Side-chain substitutions in a minibinder for glycine cleavage system H protein 2

The target is glycine cleavage system H protein 2: MSNIPAELRYAQSHEWARLEADGSVTVGISDHAQEALGDVVFIELPELGKTLAAGQEAGVVESVKAASDIYSPIGGEVIAINEALADTPEDVNNDPYVSWFFKLKPSNPAELDKLLDAAGYQAAVDAEG

The starting binder has 84 residues: SLRRRLRDLKAESKRVRRALMREIHEKYEILVVAEDKIEKGIDSGRWRRIYEEVYGEYEAVKLEFKEYHRAYKAEKKAIKAALQ

Folding the sequences together gives this model.
């Protein structure tokens, strides 16, 4: 069973979003996502300063088994990218909730309310099997 | 121009990455098959030799991929700095 922290919000596509005290939103992929991918070998992050829409392709994760697009869970401007993670992408497999991908300045913070909470995400994961 | 060079670098990087990822995926599939045969006791000596050889190649290609990506990021950063 995958670890699903209660304080995060989740997209159906398995990205997590954490609302920070300063109003920024940190984005990564869930424990379920990294388990399904296997050993991660490459991460492509969005361009710093780019404005993304909710659900827009933001990057790519490639593993020894598969490649998967990363979608932005909400709209916003990319204000930080985790370049250290791109240098050691396997960190995502070890600690997916510490291994953040990028941070957003949200265009509309209310979009977070449209994401799944932990219980809703658990149900989505269970439905996929 | 620097903008053209950046575009060409990105296109070349995508081609190289795709080729290396194909090699990684192909070797991974062989390792999965070998592990299954060894676990089931089917011709285990032969499959252990295959596993060991392919595993070395697989690790080498993953390292090559990581090194290529690091070099690409450095070159991209240098071109972007020169464009400012």
């Amino acid at each position: 069973m995958s670890n699903i922290p209660a304080e995060l919000r989740y997209a159906q596509s398995h990205e997590w979003a954490r609302l920070e005290a300063d109003g920024s939103v940190t984005v990564g992929i869930s424990d379920h996502a990294q388990e399904a991918l296997g050993d991660v070998v490459f991460i492509e992050l969005p361009e710093l300063g780019k404005t993304l829409a909710a659900g827009q392709e933001a990057g790519v994760v490639e593993s020894v088994k598969a490649a998967s697009d990363i979608y932005s869970p909400i709209g916003g401007e990319v204000i930080a990218i985790n370049e250290a993670l791109a240098d050691t992408p396997e960190d995502v497999n070890n600690d997916p909730y510490v291994s953040w991908f990028f941070k957003l300045k949200p265009s509309n913070p209310a979009e977070l309310d449209k994401l799944l909470d932990a219980a809703g995400y658990q149900a989505a994961v269970d439905a996929e099997g | 121009s620097l903008r053209r060079r950046l575009r060409d670098l990105k296109a070349e990087s995508k081609r190289v990455r795709r080729a290396l990822m194909r090699e990684i995926h192909e070797k991974y599939e062989i390792l999965v098959v070998a592990e299954d045969k060894i676990e089931k006791g089917i011709d285990s000596g032969r499959w252990r030799r295959i596993y060991e050889e392919v595993y070395g190649e697989y690790e080498a290609v993953k390292l090559e991929f990581k090194e290529y990506h690091r070099a690409y990021k450095a070159e991209k950063k240098a071109i972007k700095a020169a464009l400012q």

The site combines a hydrophobic patch (V41, F42, V64) with acidic residues, including E62, D87 and E90. The binder's first helix lies against target V41, F42 and the stretch from E62 to K65, while its second spans the patch and reaches D87 and E90. Every structure and binding verdict here comes from computation, not experiment. Each mutant is built on and compared with the working design, the best so far.

What does M21F+I24V+Y28L do in the first helix? Computed binding goes down sharply. The original residues cover target V41, E62, V64 and K65, but the mutant cannot be placed reliably, so no single substitution can be blamed.

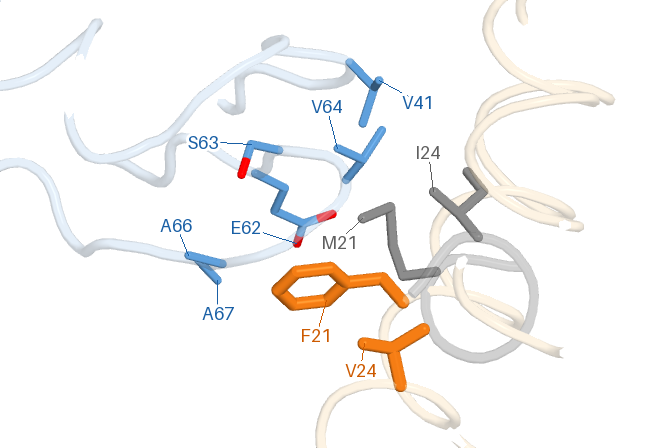
M21F and I24V near target V41, E62 and V64, with old side chains gray, new ones orange and target residues blue. Each close-up shows one of several predicted models, with close polar atoms joined by dashes; the text follows the consensus of the predictions, so the two can differ.

How does K73R fare in the second helix? It comes out far ahead in the prediction and becomes the working design. Lysine forms a salt bridge with target D87; arginine bridges E83 as well and rests against A86, probably thanks to its broader charged tip. Binder H69 and K77 also gain polar contacts.

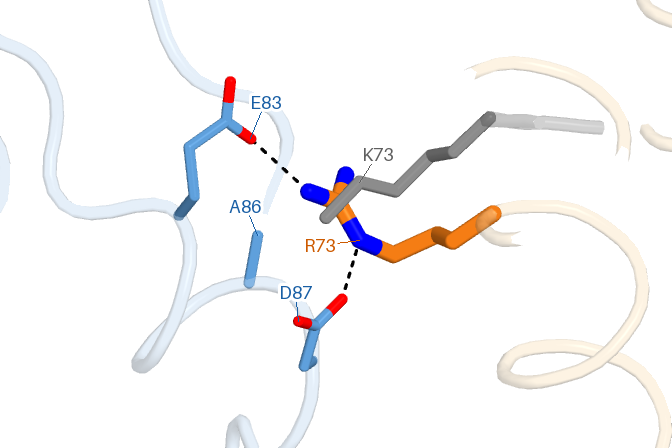
K73R beside target E83, A86 and D87.

What about Y28Q? It is predicted to impair binding severely. Tyrosine lies against the target loop at V64 and K65, and with glutamine no dependable pose emerges, suggesting that the ring helps seat the first helix.

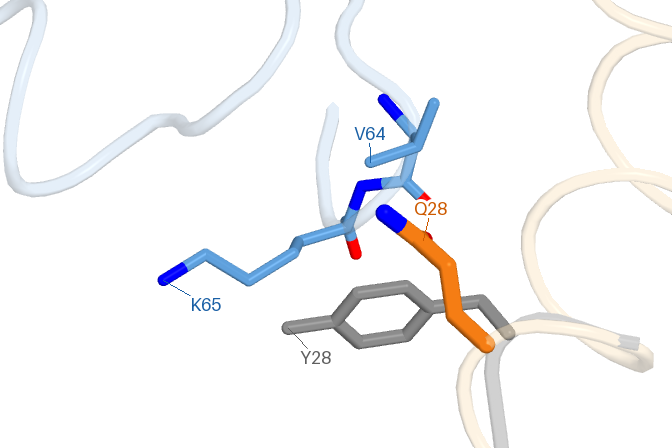
Y28Q, overlaid on the earlier design's pose, with target V64 and K65.

Does R17K+Y28N+F65L help or hurt? It is expected to hurt badly. Binder K17 keeps the salt bridge to target E62, but positions 17 and 65 both lose target F42, and N28 only grazes V64. Thinner coverage of the patch is a plausible cause.

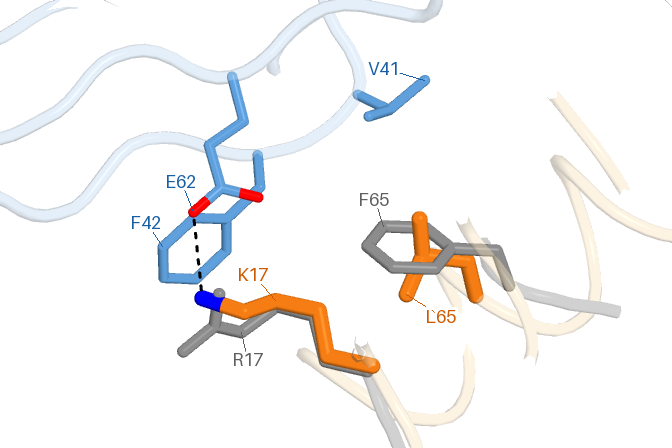
R17K and F65L with target V41, F42 and E62.

What happens with R17W? Computed binding goes down steeply. Tryptophan still meets target F42 but cannot replace arginine's salt bridge to E62, so packing alone seems insufficient here.

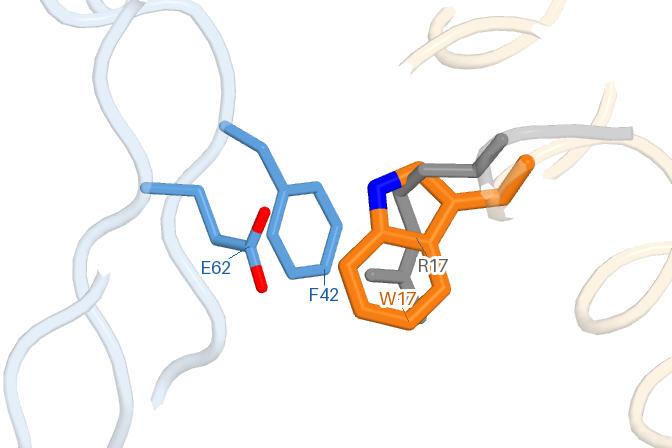
R17W beside target F42 and E62.

And R17I? It comes out far behind in the prediction. The smaller isoleucine also keeps target F42 and loses E62, which points to the missing charge more than to bulk.

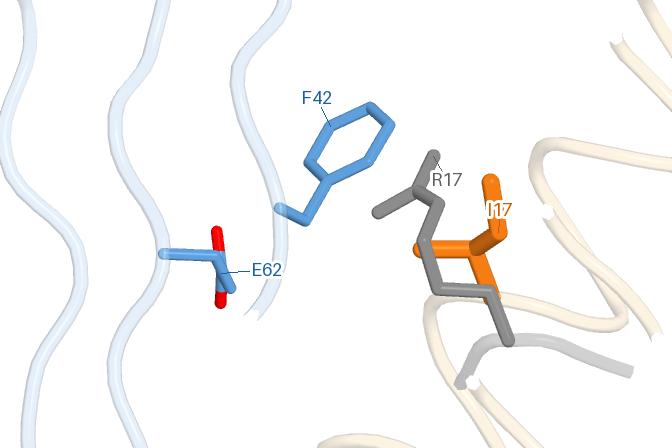
R17I with target F42 and E62.

Where does M21D lead? It is predicted to impair binding greatly. Methionine rests on target V41, whereas the mutant finds no convincing placement. Aspartate probably suits neither that hydrophobic surface nor the nearby acid E62.

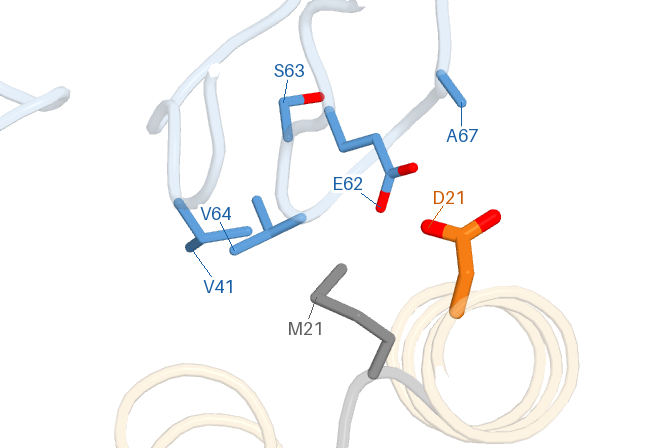
M21D near target V41, E62 and V64.

What is the effect of Y58Q in the second helix? Computed binding goes up, and the substitution is kept. Glutamine gives up most of tyrosine's contact with target V64, while binder R17, K62 and R70 gain contacts with target E44, V41 and D87, respectively. Other contacts disappear, so the benefit may reflect an overall resettling.

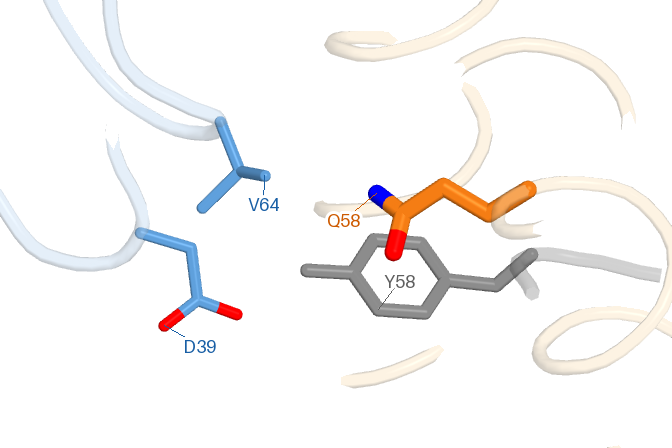
Y58Q with target D39 and V64.

How does F65L do alone? It is expected to help, and it joins the working design. Phenylalanine at this stage touches only target F42, while leucine reaches V41 too, perhaps because its branched shape fits the pair better.

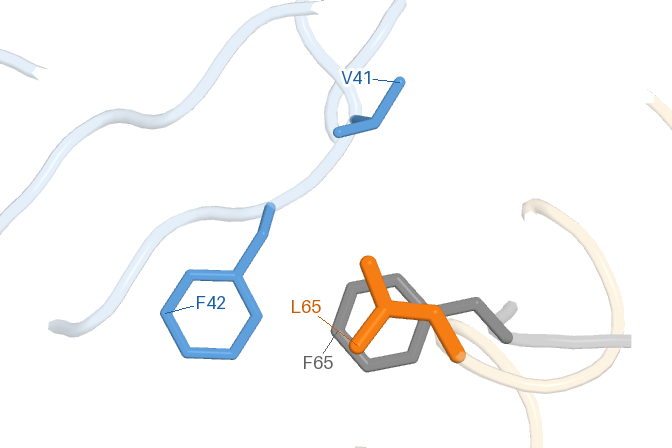
F65L beside target V41 and F42.

What follows from R17S? Computed binding goes down a long way. Arginine's contacts with target F42 and E62 vanish, presumably because serine is too short, and binder L65 loses F42 as well.

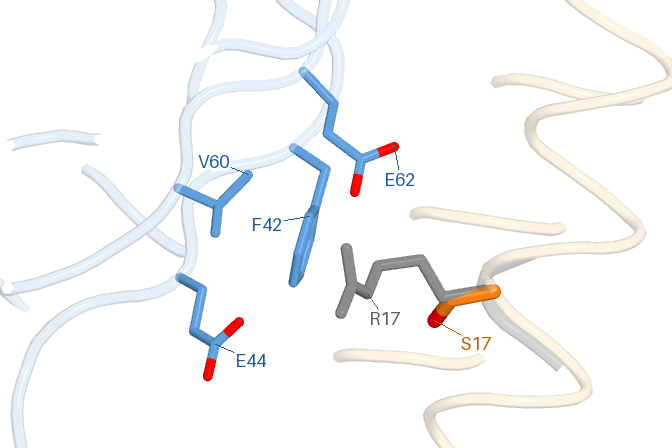
R17S near target F42, E44 and E62.

What does I24M bring? It is expected to hurt considerably. Methionine retains isoleucine's contact with target V64 and adds V41, while binder L65 comes off F42. That shift may matter, but the contacts do not readily explain so large a drop.

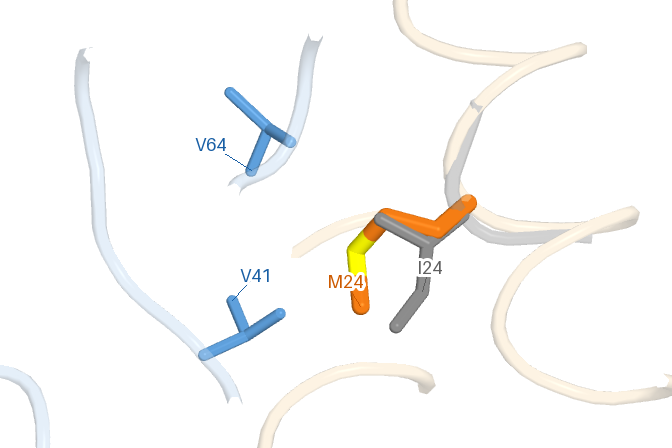
I24M with target V41 and V64.

How about I24M+K62Y+R73K? This mutant comes out far behind in the prediction. Binder M24 and Y62 retain target V64 and V41, but K73 loses E83 and A86, keeping just D87. Both M24 and K73 fare poorly in single comparisons, leaving the effect of Y62 unclear.

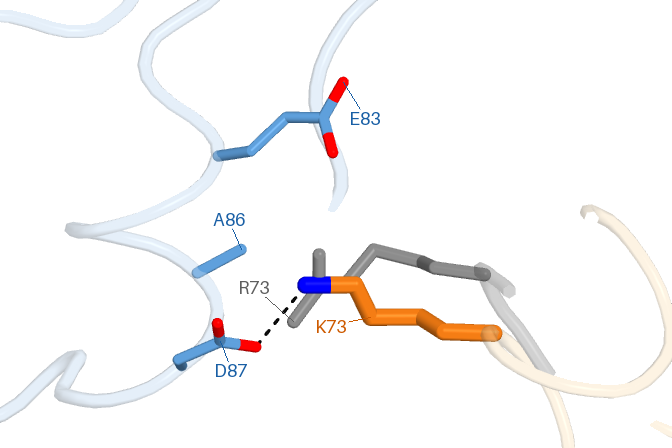
R73K beside target E83, A86 and D87.

Where does M21N+H25N+K76R land? It is predicted to impair binding heavily. The asparagines hydrogen-bond to target E62 and the backbone of S63 and V64, but the former packing against V41, V64 and K65 is gone. Binder R76 preserves a salt bridge to target E47, so lost packing is the likelier cause.

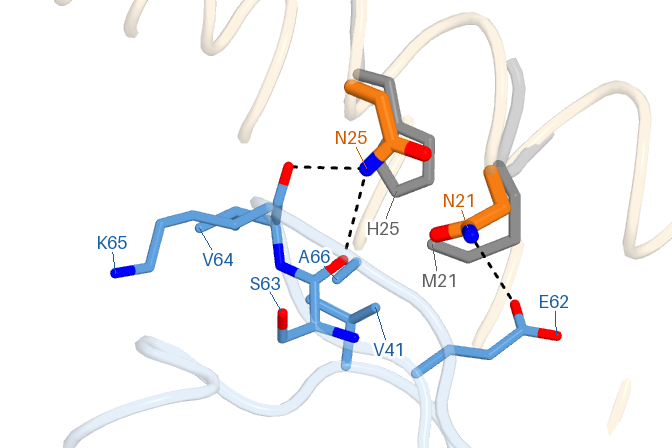
M21N and H25N with target V41 and E62 through A66.

What comes of R17K+Y28H+A60V? It is predicted to improve binding, and all three substitutions carry forward. Binder K17 maintains the contacts with target F42 and E62, and H28 keeps a ring against V64 and K65. Binder position 60 makes no lasting contact before or after. The contacts neither explain the gain nor single out a substitution.

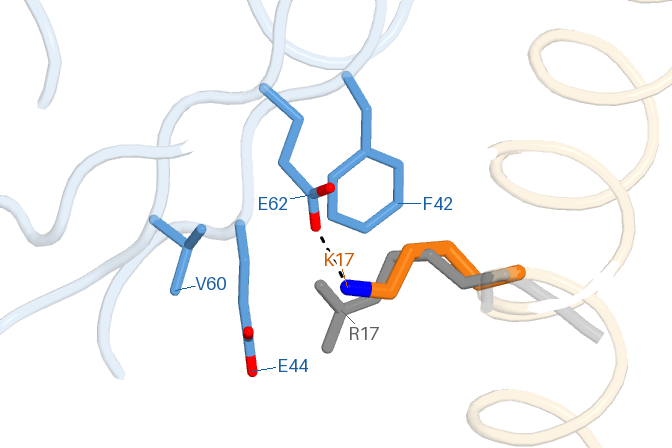
R17K near target F42, E44 and E62.

How does K17Q+H28Y+K66R compare? Computed binding goes down markedly. Binder Y28 and R66 keep their predecessors' partners, but Q17 trades the salt bridge with target E62 for a hydrogen bond. Lost charge may again contribute, along with binder L65 leaving target F42 and H69 losing its bond to the I43 backbone.

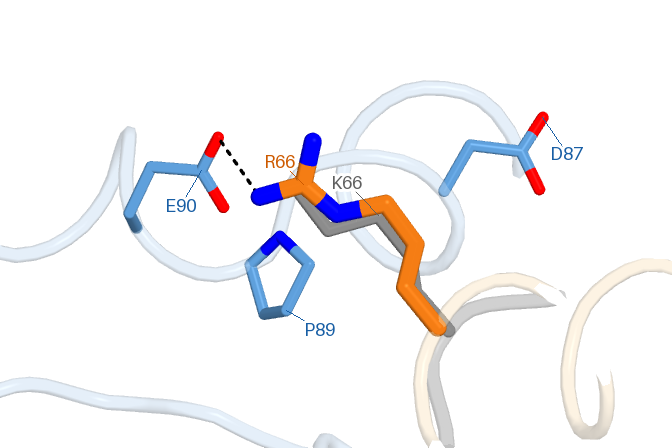
K66R with target D87, P89 and E90.

What about K17S+K62R+R70L? It is expected to hurt a great deal. Binder R62 leaves target V41 for V64 and a salt bridge with D39. That apparently cannot offset S17 losing target F42 and E62, and L70 merely touching D87 where arginine pairs with its charge.

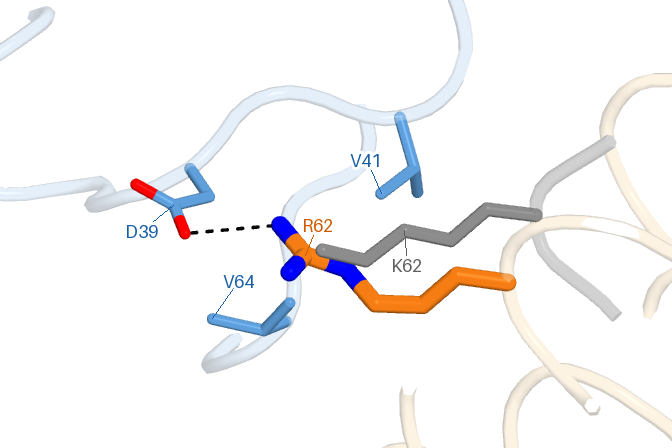
K62R beside target D39, V41 and V64.

How does M21E+H28Y+K80S turn out? It comes out far behind in the prediction. Binder E21 replaces methionine's packing with a negative charge beside target E62, a likely repulsion. Binder S80 also drops a salt bridge to target E47, while Y28 retains the loop contacts.

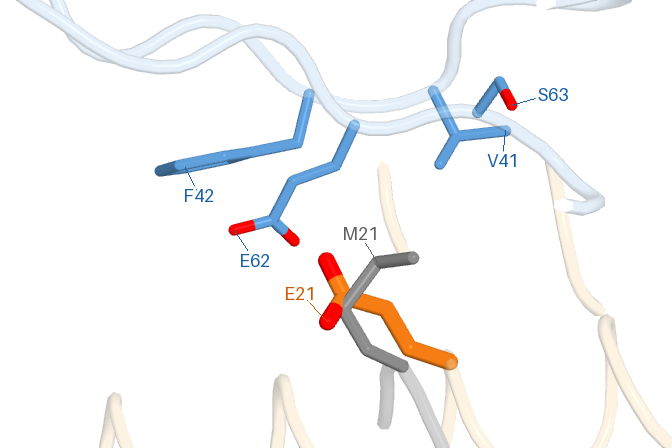
M21E near target V41, F42 and E62.

What does H28N+H69M+A71G do? Computed binding goes down. Binder N28 holds target V64 but loses K65, and M69 holds F42 but loses the hydrogen bond to I43. Binder position 71 has no stable target contact, though glycine could loosen the helix. Any of these may contribute.

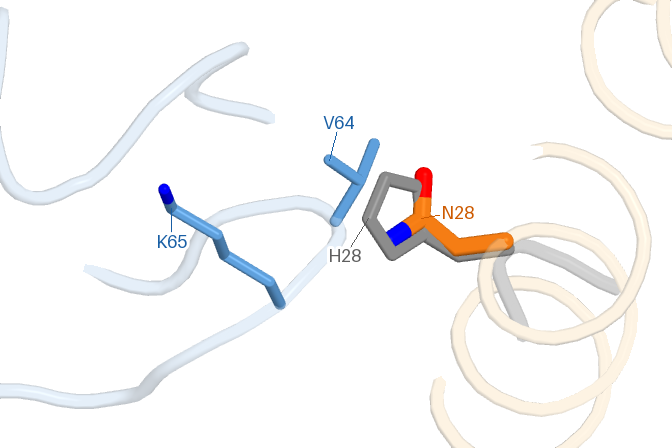
H28N with target V64 and K65.

The best design overall carries R17K+Y28H+Y58Q+A60V+F65L+K73R and comes out far ahead of the start in the prediction, with a confidently modelled interface.

Its sequence is: SLRRRLRDLKAESKRVKRALMREIHEKHEILVVAEDKIEKGIDSGRWRRIYEEVYGEQEVVKLELKEYHRAYRAEKKAIKAALQ

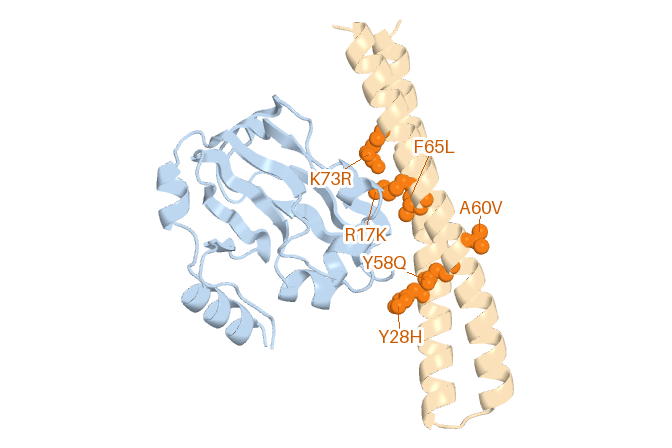
The final complex, with the target pale blue, the binder pale orange and side chains that differ from the start as orange spheres.

What does this target want from a binder? The predictions favor close packing on its hydrophobic patch, with positive charges facing its acids. On the binder's first helix, that means lysine or arginine at 17 to touch target F42 and pair with E62, methionine at 21 against V41, and isoleucine at 24 against V64. Histidine at 25 bonds to the target's S63 backbone, and a ring at 28, histidine or tyrosine, covers V64 and K65.

On the second helix, they favor glutamine over tyrosine at 58, leucine at 65 across target V41 and F42, and arginine over lysine at 73 to span E83 and D87. Binder K62 rests on target V41, and H69 on F42 and the I43 backbone. Binder K66, R70, K76, K77 and K80 add salt bridges to target E90, D87, E83 and E47, though none is tested alone.

The predictions argue against uncharged residues at binder position 17, acids at 21, methionine at 24 and amides at 28. They also suggest preserving the contact between binder L65 and target F42, which many lower-ranked mutants lose, even when they gain contacts elsewhere.